# Designing an antibody Fv against Kbp

Target, the bacterial potassium binding protein Kbp: MSNEEGIAGGAGMEGAAGGAGKTERTYVVQSGDTLSKIAKQYYGDANKYMDIFNANKDKLSDPDKIQVGQELIIP

Starting Fv, numbered sequentially along each chain: VH: EVQLVQSGAEVKKPGSSVKVSCKASGYTFTNSFIHWVRQAPGQGLEWIGYILTDDGDAKYAQKFQGRVTLTSDKSTSTAYMELSSLRSEDTAVYYCARQSMSIPALEVWGQGTTVTVSS VL: DIQMTQSPSSLSASVGDRVTITCRASEHVRNYLSWYQQKPGKVPKLLIYNADTLQEGVPSRFSGSGSGTDFTLTISSLQPEDVATYYCQHIFRSPQTFGQGTRLEIK

The predicted pose of the binder on its target:
């Protein structure tokens, strides 16, 4: 199974940079996105939207409500 | 509230196909998952697949891959399951069930559609 | 595919008893586990999601616990209306498989 870290989909590319042992990938919400569509893009499984929601609870209170321009951690 | 109303019982011959409908009401069809689950007489629940109502993306259990097709029609708020090459072991009650984004589980269930496959 | 194994397959208990049903996943599913109740002749009903979150309208005698691979459904004081078959299900990834079920009856 492919590694879900370090590969970005869509228009932006997010990857590991030369940090000291920490790498986070992120995705900036585009028009028309939902968490399920983003999950499908990164994991091949729309139902993994829960992983994205749980990693971003500091920004998101409702998995149905994301806004264009929000930067989400993709775990 | 969301309700799921399924099409009526079917009696089918081996080798034929069946298409079961699942009509949603209660104002929210999009941005959810419609799952299909079956239950043979006296047996447990068996997951068949789901369809994401936004874009029609579907996933299937491997056992059904190639025999089942899940579709949906936003204009009528209806999901469909078509199962082909029917055999006697496909005799079961077929349920649709909705998963919303906020409750990651099968929260709302249709009433079930009995499909009987006999020669 | 992730296999979900419930234990026991069936049990009989008396009204007022504490009942415990377990569910084991063959792989780590975090807390993405739900429990369903199916009374005879009825459609399944969601009891618990996210392993331990009680669905609205479900009596507080039902509770869930666990994470990863080992999960438990508990009925703190069995009532006559709890006669049913109970199923666990993970939704960690496709296929979202169910456990084989646990039939609960009153002695």
């Amino acid at each position: 199974m492919s590694n879900e870290e370090g590969i970005a989909g869509g228009a932006g590319m997010e990857g590991a940079a030369g940090g000291a042992g920490k790498t986070e990938r992120t995705y900036v919400v585009q028009s028309g996105d939902t968490l399920s569509k983003i999950a499908k893009q990164y994991y091949g499984d729309a139902n993994k939207y829960m992983d994205i929601f749980n990693a971003n609870k500091d920004k998101l209170s409702d998995p149905d409500k994301i806004q264009v321009g929000q930067e989400l951690i993709i775990p | 509230e969301v309700q799921l109303v399924q099409s009526g019982a079917e009696v089918k011959k081996p080798g034929s196909s069946v298409k079961v409908s699942c009509k949603a009401s209660g104002y929210t069809f999009t941005n959810s998952f419609i799952h299909w689950v079956r239950q043979a007489p006296g047996q447990g629940l068996e997951w068949i697949g789901y369809i994401l109502t936004d874009d029609g993306d579907a996933k299937y259990a491997q056992k059904f891959q190639g025999r089942v097709t899940l579709t949906s029609d936003k204009s009528t708020s209806t999901a469909y399951m078509e199962l082909s090459s029917l055999r006697s072991e496909d005799t079961a009650v077929y349920y649709c069930a909705r998963q919303s984004m906020s409750i990651p589980a099968l929260e709302v269930w249709g009433q079930g559609t009995t499909v009987t496959v006999s020669s | 595919d992730i296999q979900m194994t419930q234990s026991p397959s069936s049990l009989s208990a008396s009204v007022g008893d504490r009942v415990t049903i377990t569910c084991r996943a063959s792989e780590h599913v975090r807390n993405y586990l739900s429990w369903y109740q199916q009374k005879p002749g009825k459609v399944p009903k969601l009891l618990i999601y996210n392993a331990d979150t009680l669905q609205e309208g479900v009596p507080s005698r039902f509770s869930g616990s666990g994470s990863g691979t080992d999960f438990t459904l508990t009925i703190s004081s069995l009532q006559p209306e709890d006669v049913a078959t109970y199923y666990c299900q993970h939704i960690f990834r496709s296929p979202q498989t169910f456990g084989q079920g646990t039939r609960l009856e009153i002695k």

All structures and outcomes here are unverified model predictions, not measurements.

## Candidate 1

The heavy chain took leucine in place of Phe33, asparagine in place of Asp54 and leucine in place of Asp57. Phe33 had rested against target Ala46, Asn47 and Tyr49, Asp54 had grazed target Thr34 and Lys37, and Asp57 had paired with target Lys40.

The swaps were predicted to be severely damaging and were dropped. The model could not place this Fv reliably, leaving the cause uncertain.

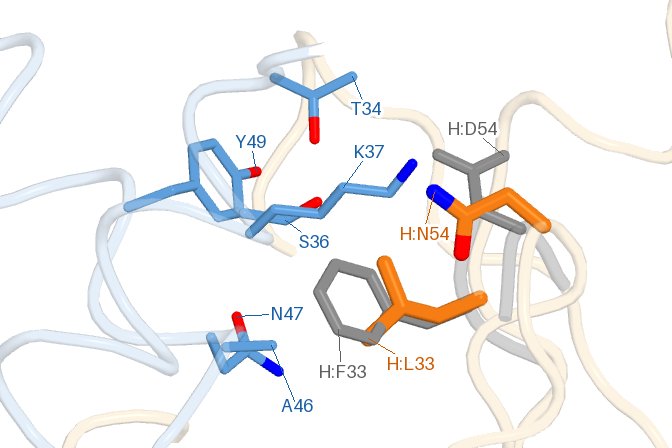
Heavy-chain Leu33 and Asn54 overlaid on the earlier pose near target Lys37, Asn47 and Tyr49, with old side chains gray, new ones orange and target residues blue. The close-ups each come from a single predicted structure, whose polar contacts are dashed; a bond that most other predictions lack is treated as absent in the text.

## Candidate 2

The light chain received lysine in place of Arg30, which had salt-bridged target Asp51, and aspartate in place of Phe92, which had brushed target Asp45 and Lys48.

This candidate outperformed the start in silico and became the running best. Asp92 formed a salt bridge and a backbone hydrogen bond with target Lys48, plausibly outweighing the like charges now near each other: Lys30 by target Lys48, and Asp92 by target Asp51.

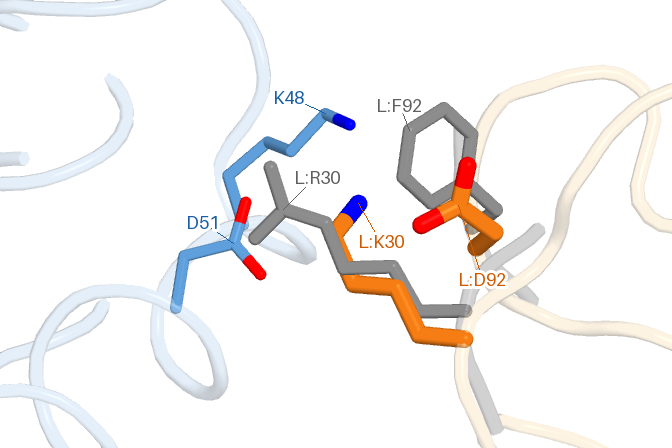
Light-chain Lys30 and Asp92 with target Lys48 and Asp51.

## Candidate 3

The heavy chain took tyrosine in place of both Asn31 and Phe33, and methionine in place of Leu52. Asn31 had hydrogen-bonded to target Asp64, Phe33 had covered the target's Ala46–Tyr49 stretch, and Leu52 had touched target Ser36.

The prediction was strongly deleterious, so the running best stood. Tyr33 added hydrogen bonds to target Ser36 and Ala46, but Tyr31 lost the Asp64 bond and Met52 shifted to Ala46. The larger rings may have fitted poorly.

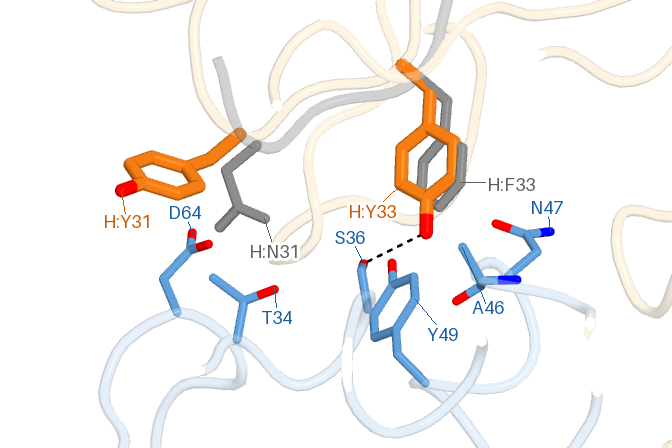
Heavy-chain Tyr31 and Tyr33 with target Thr34, Ser36, Ala46 and Asp64.

## Candidate 4

Here the light chain had asparagine in place of Asp92, the partner of target Lys48, and leucine in place of Gln96, which had skimmed target Asn47.

The pair was predicted to be neutral and was not kept. Asn92 retained the backbone hydrogen bond without the salt bridge, suggesting that the charge was dispensable.

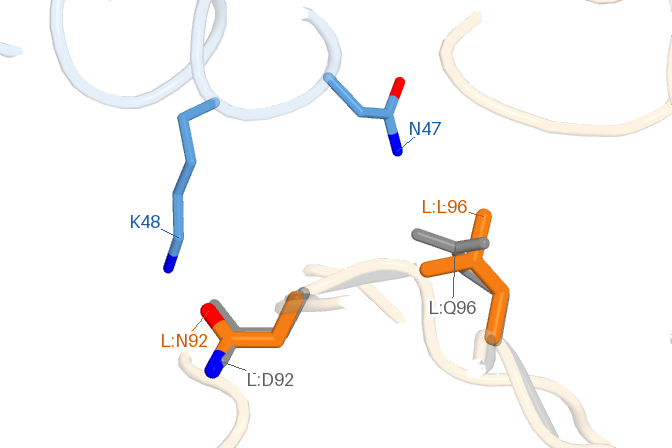
Light-chain Asn92 and Leu96 with target Asn47 and Lys48.

## Candidate 5

The light chain took arginine in place of Lys30, leucine in place of Ile91 and phenylalanine in place of Asp92. Lys30 had lain near target Lys48, Asp92 had bonded to it, and Ile91's backbone had bonded to target Asn47.

This near-reversion underperformed in silico and was discarded. Arg30 regained target Asp51, which apparently did not compensate for losing the bonds to Asn47 and Lys48.

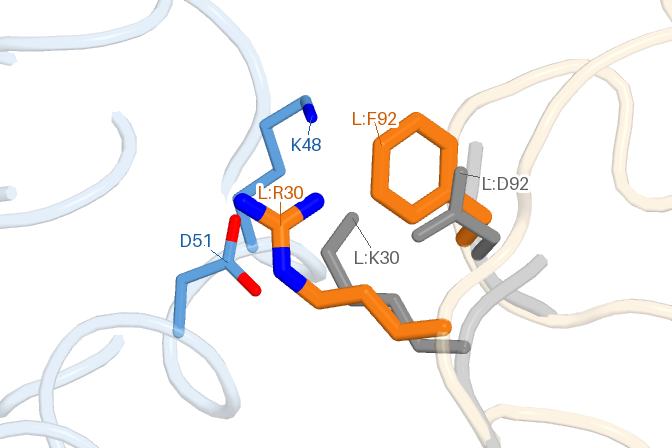
Light-chain Arg30 and Phe92 with target Lys48 and Asp51.

## Candidate 6

The heavy chain received serine in place of Lys59, which had hydrogen-bonded to the backbone of target Gly44, and aspartate in place of Pro104, which had leaned on target Met50.

Predicted to be highly damaging, both were dropped. Ser59 fell out of contact. Asp104 bonded to target Tyr49, but heavy-chain Met101 lost its backbone bond there, perhaps because proline had braced the loop.

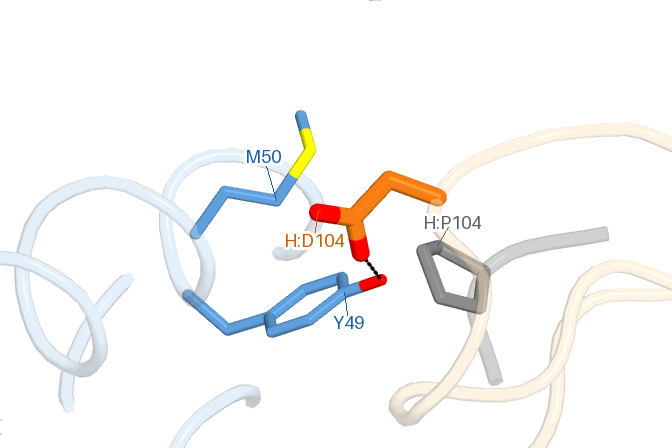
Heavy-chain Asp104 with target Tyr49 and Met50.

## Candidate 7

Alanine went in place of heavy-chain Asp57 and glutamine in place of light-chain Asp92. These acids had paired with target Lys40 and Lys48, respectively.

The swaps were predicted to be tolerated, leaving the running best unchanged. Both salt bridges vanished, possibly offset by new hydrogen bonds elsewhere to target Asp45, Ala46 and Asn47.

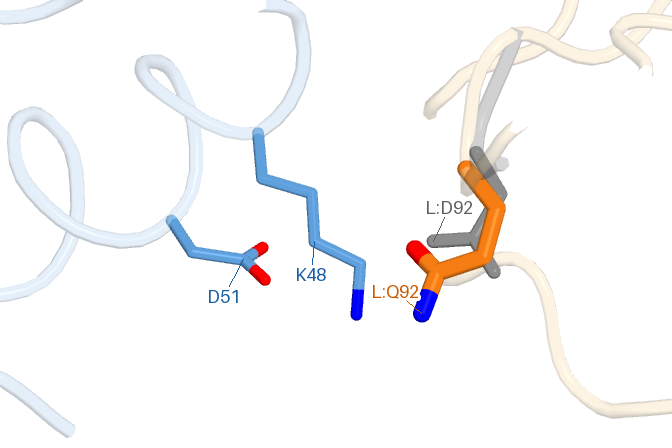
Light-chain Gln92 with target Lys48 and Asp51.

## Candidate 8

This candidate carried tyrosine in place of heavy-chain Asp55, another partner of target Lys40, and lysine in place of light-chain Arg93, marginally touching target Asp45 and Lys48.

The predicted effect was neutral, and neither swap was retained. Tyr55 settled against target Lys37, perhaps trading charge pairing for packing, while Lys93 stayed peripheral.

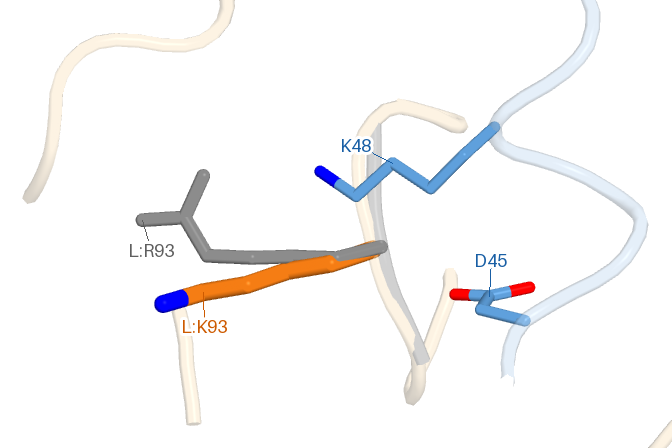
Light-chain Lys93 with target Asp45 and Lys48.

## Candidate 9

The light chain took isoleucine in place of Val29, which had no lasting target contact, and leucine in place of Gln96, at the fringe of target Asn47.

In silico this only matched the running best, which stayed. Neither position gained a contact, which probably explained the indifference.

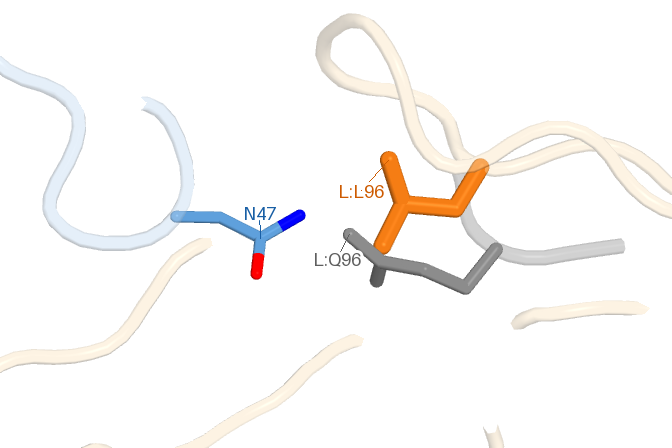
Light-chain Leu96 with target Asn47.

## Candidate 10

The heavy chain received glutamine in place of Tyr50, which had hydrogen-bonded to target Asp45 and the Asn47 backbone, and tyrosine in place of Leu52, which had rested on target Ser36.

The pair was predicted to be beneficial and became the running best. Gln50 hydrogen-bonded to target Asn47, while Tyr52 bonded to target Ser36 and lay against Ser36 and Ala46. Moving the ring from 50 to 52 likely suited these small residues, which leave room for bulk.

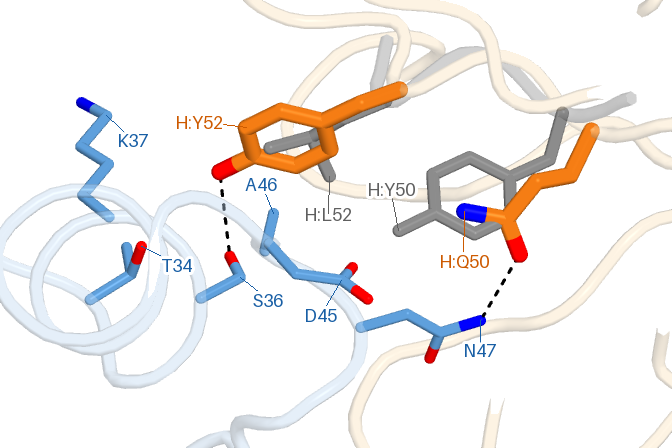
Heavy-chain Gln50 and Tyr52 with target Ser36, Ala46 and Asn47.

## Candidate 11

Tyrosine went in place of heavy-chain Phe33, seated on target Ala46, Asn47 and Tyr49, and serine in place of light-chain Arg93, which had grazed target Lys48.

These were predicted to be deleterious and were set aside. Tyr33 bonded to target Ser36 and the Ala46 and Asn47 backbones, but heavy-chain Asn31 and Tyr52 lost their Ser36 bonds. The added hydroxyl may have merely displaced existing partners.

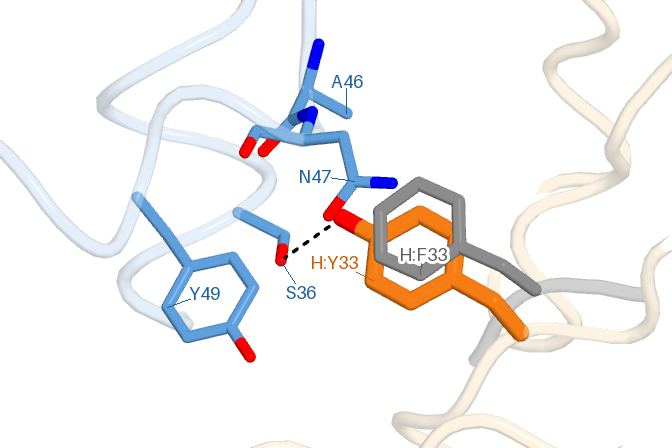
Heavy-chain Tyr33 with target Ser36, Ala46, Asn47 and Tyr49.

## Candidate 12

The swaps were aspartate in place of heavy-chain Ser32, arginine in place of heavy-chain Ser102 and alanine in place of light-chain Ile91. Only Ser102 had held a steady contact, a hydrogen bond to target Asp62.

The set was predicted to be advantageous and became the running best. Arg102 salt-bridged Asp62, while Asp32 and Ala91 stayed clear of the target. A long cation reaching this acidic loop was a plausible explanation, though never tested alone.

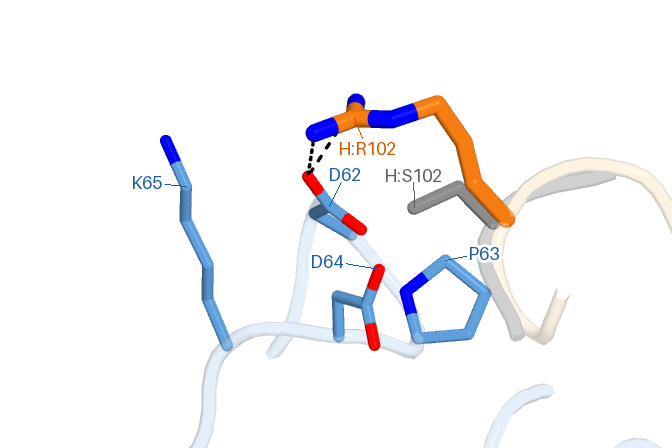
Heavy-chain Arg102 with target Asp62, Pro63 and Asp64.

## Candidate 13

The heavy chain took threonine in place of Ala58, which had no steady contact, and methionine in place of Gln99, which had hydrogen-bonded to target Asn47 and Tyr49.

The candidate underperformed in silico and was dropped. Met99 lost both bonds, probably for want of an amide, and heavy-chain Lys59 let go of target Gly44.

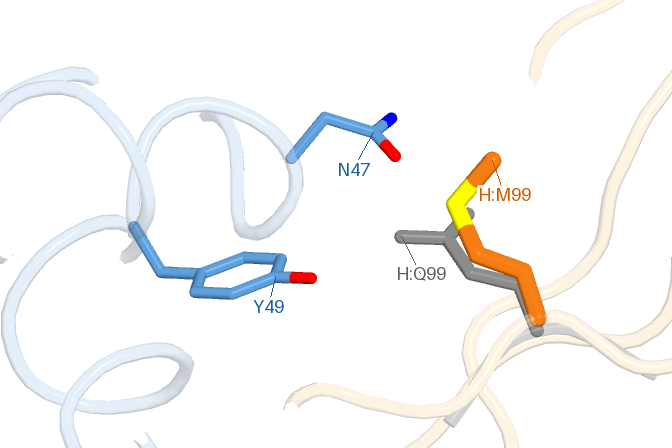
Heavy-chain Met99 with target Asn47 and Tyr49.

## Candidate 14

Heavy-chain threonine in place of Ala58 and methionine in place of Gln99 returned, joined by tyrosine in place of Gln50. Both glutamines had bonded to target Asn47.

The predicted damage was large, and the running best held. Tyr50 reached target Asp45, but heavy-chain Tyr52 lost its bonds to target Ser36 and Lys37. Only Tyr50 distinguished this from candidate 13, suggesting that rings at both 50 and 52 crowded each other.

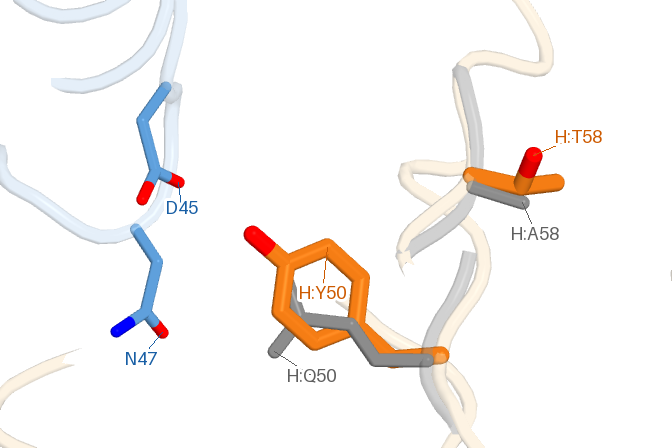
Heavy-chain Tyr50 and Thr58 with target Asp45 and Asn47.

## Candidate 15

The heavy chain received lysine in place of Asp54, methionine in place of Gln99 and glycine in place of Ala105. Asp54 had brushed target Lys37, Gln99 had bonded to target Asn47 and Tyr49, and Ala105 had lacked steady contact.

Together they were predicted to be deleterious and were not adopted. Met99 again made no hydrogen bonds, a likely cost, and Lys54 brought a positive charge near target Lys37.

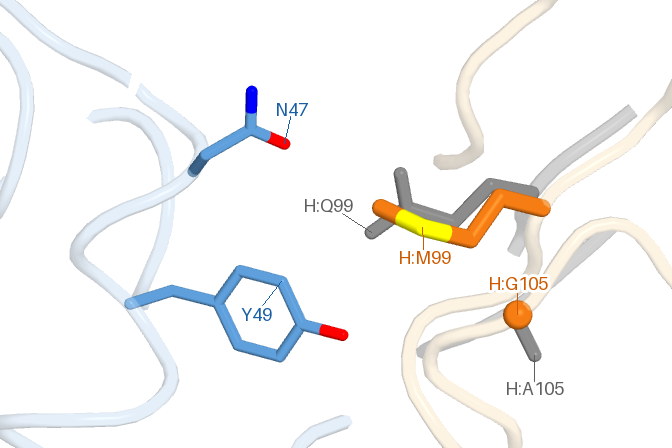
Heavy-chain Met99 and Gly105 with target Asn47 and Tyr49.

## Candidate 16

The heavy chain took leucine in place of Phe33, which had spanned target Ala46, Asn47 and Tyr49, and histidine in place of Arg102, the partner of target Asp62.

This underperformed by a wide margin in silico and was discarded. Leu33 reached only Asn47, and His102 reduced the salt bridge to a hydrogen bond. Either loss could have contributed.

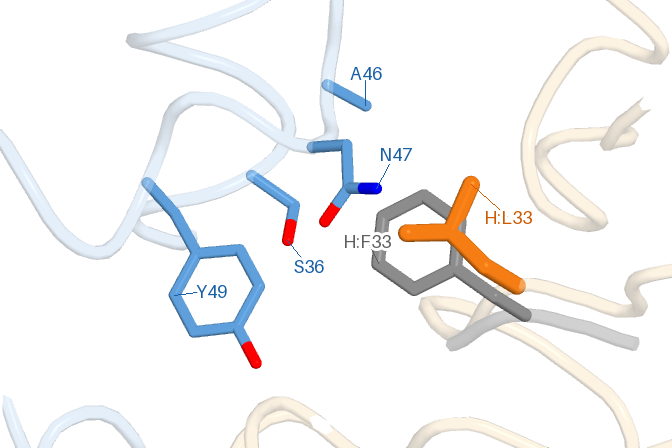
Heavy-chain Leu33 with target Ser36, Ala46, Asn47 and Tyr49.

## The final design

Candidate 12 was the overall best, far outperforming the start in silico with a confidently modelled interface. It combined heavy-chain Asp32, Gln50, Tyr52 and Arg102 with light-chain Lys30, Ala91 and Asp92.

Final sequence: VH: EVQLVQSGAEVKKPGSSVKVSCKASGYTFTNDFIHWVRQAPGQGLEWIGQIYTDDGDAKYAQKFQGRVTLTSDKSTSTAYMELSSLRSEDTAVYYCARQSMRIPALEVWGQGTTVTVSS VL: DIQMTQSPSSLSASVGDRVTITCRASEHVKNYLSWYQQKPGKVPKLLIYNADTLQEGVPSRFSGSGSGTDFTLTISSLQPEDVATYYCQHADRSPQTFGQGTRLEIK

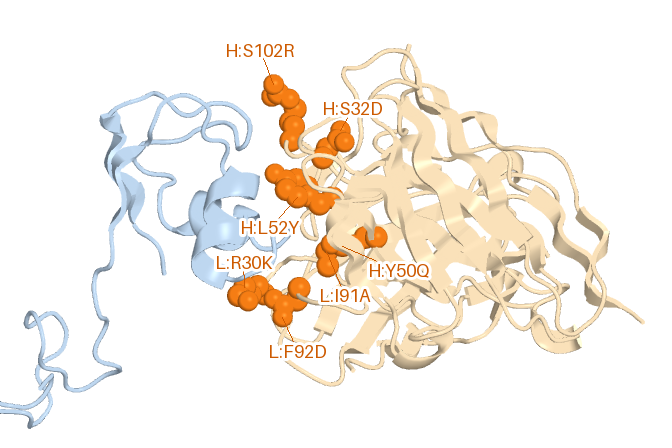
The final complex, with the target pale blue, the Fv pale orange and side chains that differ from the start as orange spheres.

## What Kbp wants from a binder

The predictions favored a mixed aromatic and polar center. On the heavy chain, that meant phenylalanine at 33 across target Ala46, Asn47 and Tyr49, tyrosine at 52 on Ser36, and glutamines at 50 and 99 bonding to Asn47, with Gln99 also holding Tyr49. Heavy-chain Met101 and Pro104 supplied nonpolar packing on target Leu35, Tyr49 and Met50, and light-chain Tyr32 hydrogen-bonded to Asp51 and Asn54.

Around that center, they favored complementary charges: heavy-chain Arg102 for target Asp62, light-chain Lys30 for Asp51 in the final pose, and heavy-chain Asp55 and Asp57 for Lys40, though either acid appeared replaceable. Light-chain 92 accepted acids or amides, and its Lys48 salt bridge was absent from the final interface.

The predictions argued against leucine or tyrosine at heavy-chain 33, methionine at 99, tyrosines at both 50 and 52, and replacing Lys59 and Pro104 together. Every candidate combined swaps, so these position-level preferences remained inferences.